Client: The target is Immunity protein 35 domain-containing protein, from Bacteroidota.

Target sequence: MITVEQARDIALAELARALPKYDFVLLDDETVTMPYGWIFWYNTRKYLETGDIMASTPGNAPFVVERSDGRIHYLPTGVPFPEALRKVERIIEAR

Starting nanobody, numbered sequentially: EVQLVESGGGLVQAGGSLRLSCVASGITLSKTGLAWYRQPPGNERDWVATIIGKRKFYADSVKGRFTVSRDNAKNTLYLQMNSLEPEDTATYYCWDYEGRIWGQGTLVTVSS

This is the structural model for those sequences.
């Protein structure tokens, strides 16, 4: 089991590892706690600091960090939110 | 006993409006995620709207017409339905993602 602080550190490392093209930051006020982990949203630092929509990147997939071991699951985009979430939940439940 | 109770359904003419409520008893509604679903007569239960954290998500068929909201002080989830169409006829249910429970449903009938 991991803490929310450890999950946040894992999420920050993921942004740096997988998404280095943009200066992405976590949207901490938008993090959602679930029984199985945390859903993190992110966007560019400039967007967070200024609200300038031109600095925002569209189609950012949020991701879950699992409470049990910190494994990361991106929510698929292009489908309704409950479907995206259910797909991730089924993967977590199978483990 | 833990219950979710929907109310506010009824008969309305096309173009009309209704506001549905979902009140929890015996449990505090999740602060993280709540949803509305609907089941049209003879059909499967379909997703309508979700409020999770600060974000609201809507099915394409209801965008611009329906608004989900919540009042944590009243332990109540709302669905404001405007510009109703006959295709919106269904039993509407609320869902709590954390508690994983359904309400009893409230029937909305939209006549032409």
């Amino acid at each position: 089991m991991i803490t929310v602080e450890q999950a946040r550190d894992i999420a920050l490392a993921e942004l740096a590892r997988a998404l280095p093209k943009y200066d992405f930051v976590l949207l901490d006020d938008e993090t959602v706690t679930m029984p199985y982990g945390w859903i993190f949203w992110y966007n560019t630092r400039k967007y967070l600091e200024t609200g300038d929509i031109m600095a925002s990147t569209p189609g950012n997939a949020p991701f879950v960090v699992e409470r049990s071991d910190g494994r990361i699951h991106y929510l698929p985009t292009g489908v309704p939110f409950p479907e995206a979430l259910r797909k991730v939940e089924r993967i977590i439940e199978a483990r | 006993e833990v219950q979710l109770v929907e109310s506010g359904g009824g008969l309305v003419q096309a173009g009309g409006s209704l506001r549905l409520s979902c009140v929890a008893s015996g449990i505090t509604l999740s602060k993280t995620g709540l949803a509305w679903y609907r089941q049209p007569p003879g059909n499967e239960r379909d997703w309508v709207a979700t409020i999770i954290g600060k974000r609201k998500f809507y099915a394409d068929s209801v965008k611009g017409r329906f608004t989900v909201s919540r009042d944590n002080a009243k332990n109540t989830l709302y669905l404001q339905m405007n510009s109703l169409e006959p295709e919106d006829t269904a039993t509407y249910y609320c869902w709590d993602y954390e508690g994983r429970i359904w309400g009893q449903g409230t029937l909305v009938t939209v006549s032409s």

Consultant: Every structure and outcome discussed here is computed, and none is measured in an assay.

Client: Do T50Y and R55N make the nanobody a weaker binder?

Consultant: Yes, it is predicted to be far weaker. In the parent sequence, CDR2 residue T50 rests against target F81, while R55 forms a salt bridge with target E30 and lies against W41. The variant has no reliable modelled placement. Asparagine cannot supply the positive charge, and tyrosine may crowd F81, so either could be responsible.

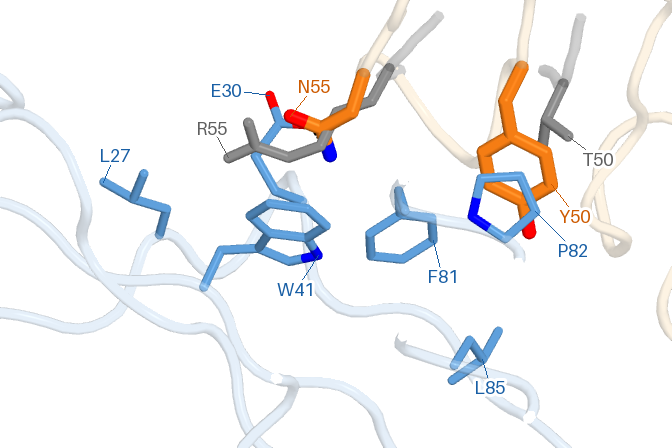
R55N and T50Y near target E30, W41 and F81, with old side chains gray, new ones orange and target residues blue. The close-ups each come from a single predicted structure, whose polar contacts are dashed; the discussion ignores those that don't recur across predictions.

Client: How would you classify the effect of K31N with T32V, both in CDR1?

Consultant: Predicted binding is essentially unchanged. Binder position 31 has no lasting contact as lysine or asparagine. Binder T32 touches target V32, and its replacement loses that contact, which suggests it contributes little. The parent sequence stays.

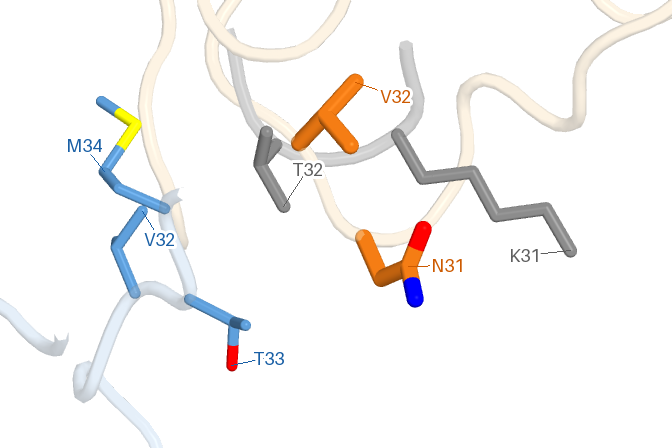
T32V and K31N near target V32, T33 and M34.

Client: Is complex formation favoured or disfavoured by G33A with I52P?

Consultant: Neither, by prediction, so they are not kept. The new CDR1 alanine just grazes target V32, where glycine made no stable contact. In CDR2, proline keeps the isoleucine's contact with target F81 and trades V32 for W41. Binder E98 also gains target T33. These small shifts may balance out.

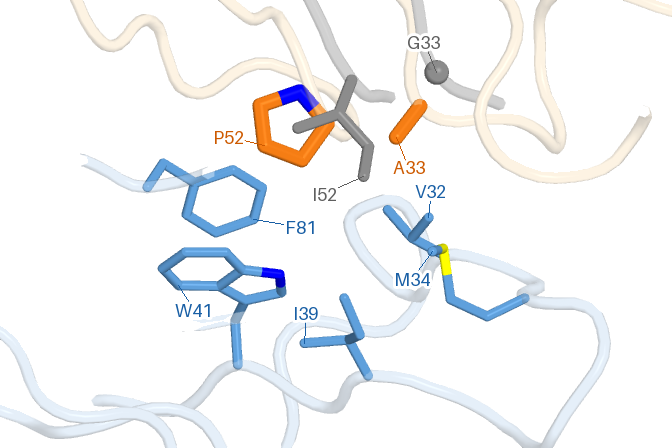
I52P and G33A near target V32, W41 and F81.

Client: How do Y97F and E98M, in CDR3, affect the thermodynamic favourability of binding?

Consultant: It goes down in the prediction. Binder Y97 normally lies against target L85, and E98 only brushes target P35. The variant cannot be placed with confidence. Phenylalanine keeps the ring, so the missing hydroxyl or the methionine could be the cause, but the contacts do not say which.

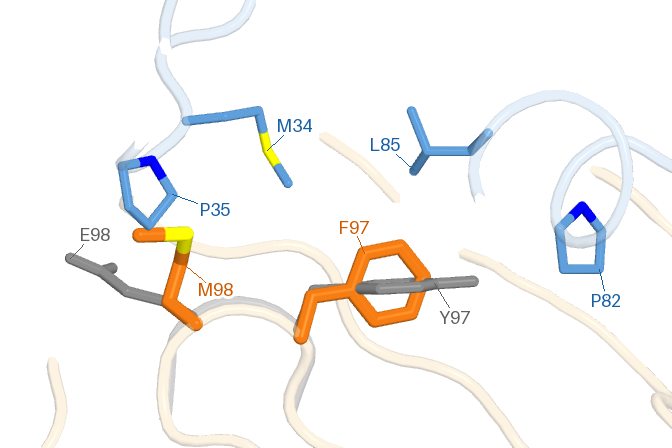
Y97F and E98M, laid onto the parent's pose, near target M34, P35 and L85.

Client: Do I52H and R55L weaken binding?

Consultant: Yes, the predicted loss is large, and no dependable pose emerges. Histidine puts a polar ring where binder I52 meets the nonpolar target V32 and F81. Leucine might still cover target W41, but it cannot pair with E30 as arginine does.

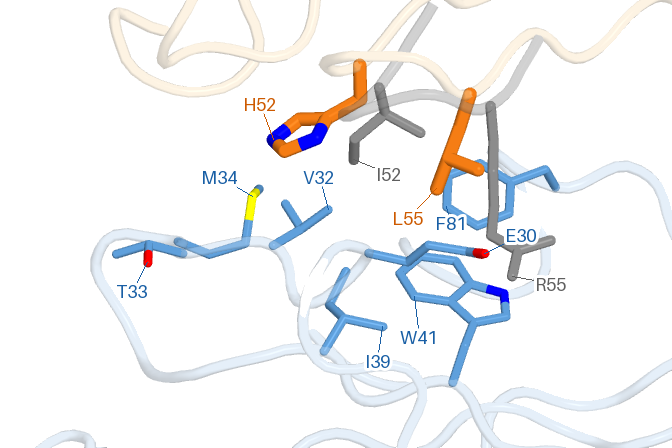
I52H and R55L, laid onto the parent's pose, near target E30, V32, W41 and F81.

Client: Is binding increased, decreased or unchanged by Y97N with R100F?

Consultant: Sharply decreased, according to the prediction, with the binding geometry left uncertain. CDR3 gives up both the aromatic ring against target L85 and the salt bridge from R100 to target E93. Both losses plausibly hurt.

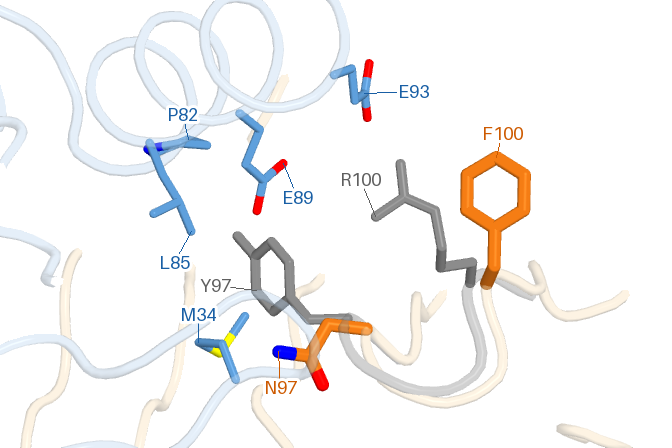
Y97N and R100F, laid onto the parent's pose, near target L85, E89 and E93.

Client: Does combining K31N with G33A favour complex formation?

Consultant: Yes, it is predicted to be favoured, and this variant becomes the parent sequence. Binder N31 still has no persistent contact, but A33 sets its methyl group against target V32, which glycine cannot do, and binder E98 gains target T33. A snugger fit along this target strand may explain the gain. Each substitution appeared earlier in a neutral pair, so neither earns the credit alone.

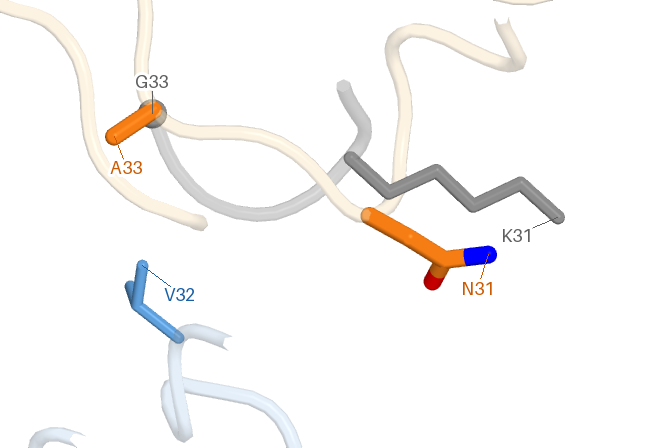
K31N and G33A near target V32, with the old binder laid onto the new pose.

Client: What do F57N and E98I do to the favourability of binding?

Consultant: It drops steeply in the prediction, and the model finds no convincing arrangement. In the parent sequence, CDR2 residue F57 meets target F81 and binder E98 meets target T33. Asparagine removes an aromatic pairing, a plausible cost, though the branched isoleucine may also fit poorly.

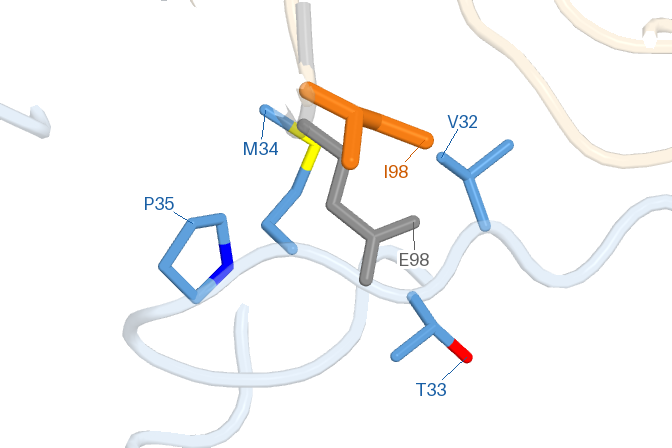
E98I near target V32, T33, M34 and P35.

Client: Do R55W and R100E make it a weaker binder?

Consultant: Yes, much weaker by prediction, with no trustworthy pose. In this parent sequence, binder R55 pairs with target E30 and R100 with target E89. Both salt bridges become impossible, and the new glutamate would probably be repelled by the acidic surface it faces.

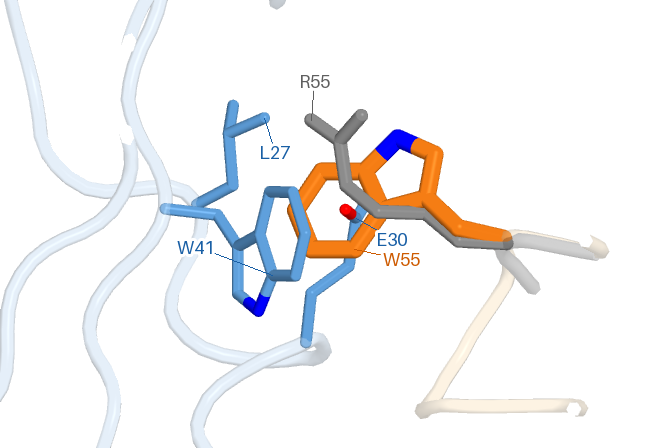
R55W, laid onto the parent's pose, near target L27, E30 and W41.

Client: How would you classify R55F with Y97E?

Consultant: Predicted binding is greatly decreased, and the placement is unresolved. Phenylalanine could lie against target W41 but offers E30 no charge. Binder Y97 covers target M34 and L85 in the parent sequence, and a carboxylate is a poor match for those greasy side chains.

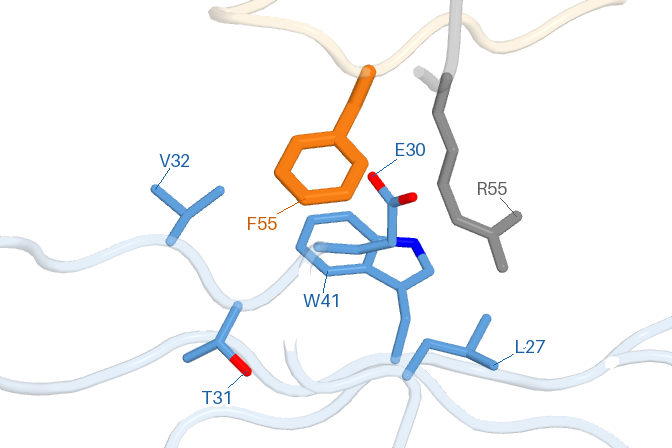
R55F near target L27, E30 and W41.

Client: Is complex formation favoured or disfavoured by E98L with R100F?

Consultant: Strongly disfavoured in the prediction, which yields no reliable complex. The substitutions replace binder E98 beside target T33 and remove the salt bridge from R100 to target E89. R100F has now appeared in two poor variants, which casts suspicion on it without isolating it.

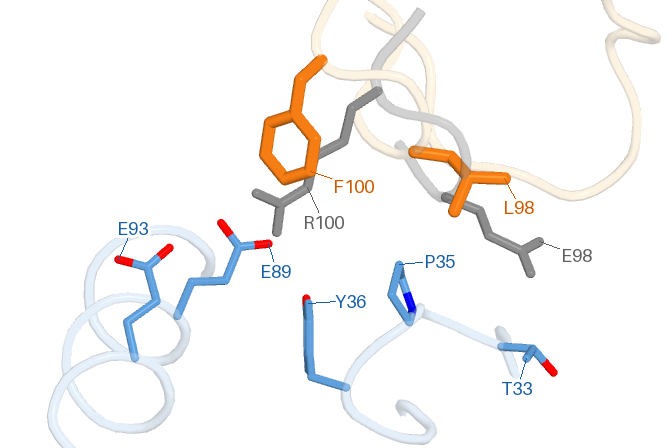
E98L and R100F near target T33, P35, E89 and E93.

Client: How is the favourability of binding affected by I52W with R100N?

Consultant: It is computed to fall a long way, with no settled pose. Binder I52 sits among target V32, W41 and F81, where tryptophan may be too bulky. Asparagine at 100 also forfeits the charge that pairs with target E89.

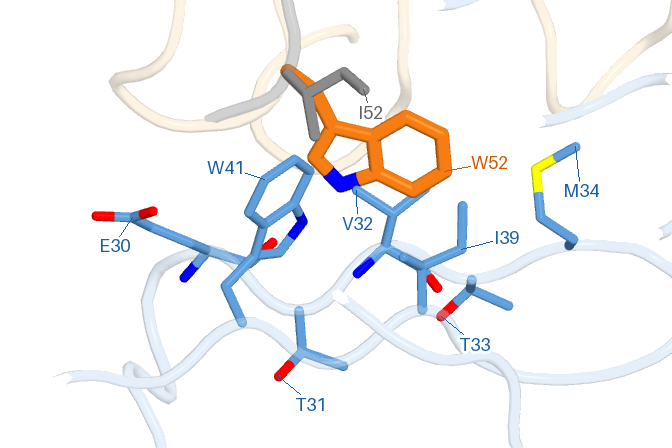
I52W, laid onto the parent's pose, near target V32, I39 and W41.

Client: Do A33G and E98Q weaken binding?

Consultant: No, predicted binding is about the same, and the parent sequence stands. Glycine loses the alanine's contact with target V32, glutamine touches target P35 instead of T33, and binder K54 gains target E30. Those gains may offset the loss. Position 98 apparently does not need a negative charge.

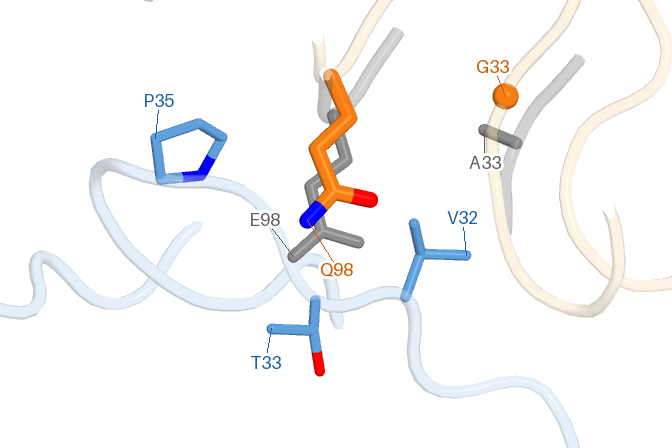
E98Q and A33G near target V32, T33 and P35.

Client: Is binding increased, decreased or unchanged by Y97W with E98D?

Consultant: Decreased by a wide margin in the prediction, leaving no credible pose. Tryptophan may not fit where binder Y97 meets target M34 and L85, and aspartate may be too short to reach target T33 as E98 does.

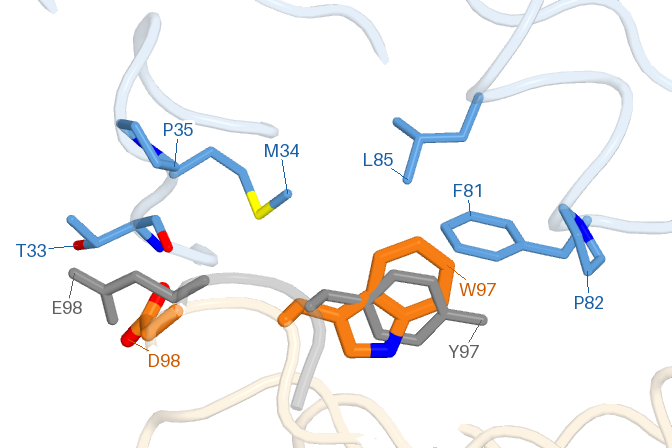
Y97W and E98D, laid onto the parent's pose, near target T33, M34 and L85.

Client: Is complex formation favoured by E98Y with R100K?

Consultant: It is predicted to be largely unaffected, so neither is carried forward. Tyrosine extends position 98 from target T33 across M34 and P35, but binder Y97 loses M34, perhaps cancelling the benefit. Lysine keeps a salt bridge, with target E93 instead of E89, which suggests that either basic residue can serve.

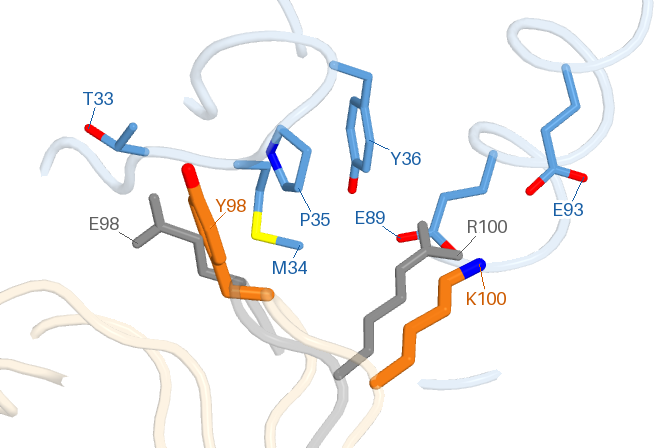
E98Y and R100K near target T33, M34, P35, E89 and E93.

Client: What happens to the favourability of binding with I52M and R55V?

Consultant: It goes far down in the prediction, and the pose is uncertain. Methionine keeps a nonpolar side chain facing target V32, W41 and F81, whereas valine has neither the charge nor the reach of binder R55. The lost pairing with target E30 is the likelier cause.

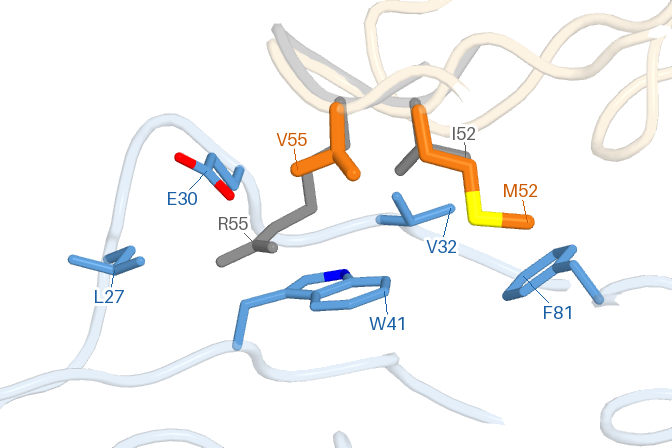
I52M and R55V, laid onto the parent's pose, near target E30, V32, W41 and F81.

Client: Do I52P and E98L make it a weaker binder?

Consultant: No, it is predicted to be far stronger, and both are kept. Proline retains target F81 while releasing V32 and W41. Leucine spreads across target T33, M34 and P35, a largely nonpolar stretch where glutamate touched only T33. Binder N31 gains a backbone-to-backbone hydrogen bond with target T33, K54 a salt bridge with target D29, and R100 a contact with P35.

The pair may let the loops settle more closely, but neither substitution is tested alone. Since leucine fits here, R100F looks the likelier culprit in their earlier pairing.

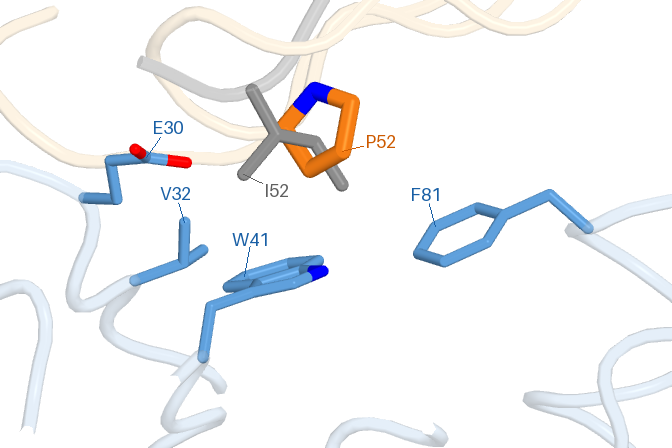
I52P near target V32, W41 and F81.

Client: Which design is best overall?

Consultant: This one, carrying K31N, G33A, I52P and E98L. It is predicted to bind far better than the start, although the modelled interface is only moderately certain.

Final sequence: EVQLVESGGGLVQAGGSLRLSCVASGITLSNTALAWYRQPPGNERDWVATIPGKRKFYADSVKGRFTVSRDNAKNTLYLQMNSLEPEDTATYYCWDYLGRIWGQGTLVTVSS

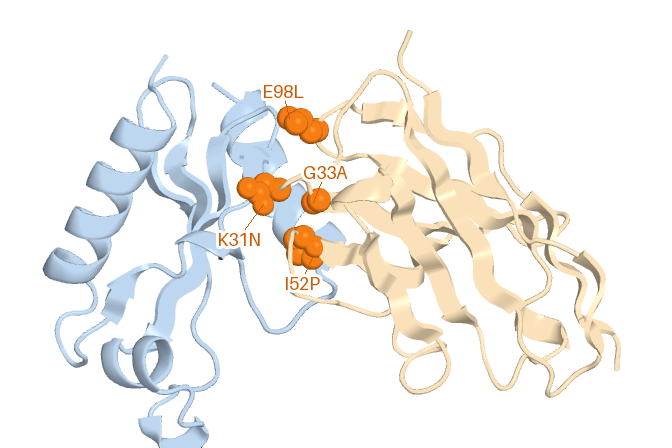
The whole final complex, with the target pale blue, the binder pale orange and side chains that differ from the start as orange spheres.

Client: What does this target want from a binder?

Consultant: The predictions favour nonpolar cover for target F81, supplied by binder framework residue W47 with T50, P52 and F57, and positive charge from K54 and R55 facing target D29 and E30. Along target T33 to P35, they favour leucine at binder 98 and a backbone hydrogen bond from N31, with Y97 spanning target M34 and L85. Binder 100 appears to prefer arginine or lysine, although its salt bridge is absent from the final model.

They argue against replacing binder R55, Y97 or F57, removing the positive charge at 100, or putting large rings at 50 or 52. Every substitution comes paired with another, so these preferences remain inferences, best supported where the pattern recurs, as at 55, 97 and 100.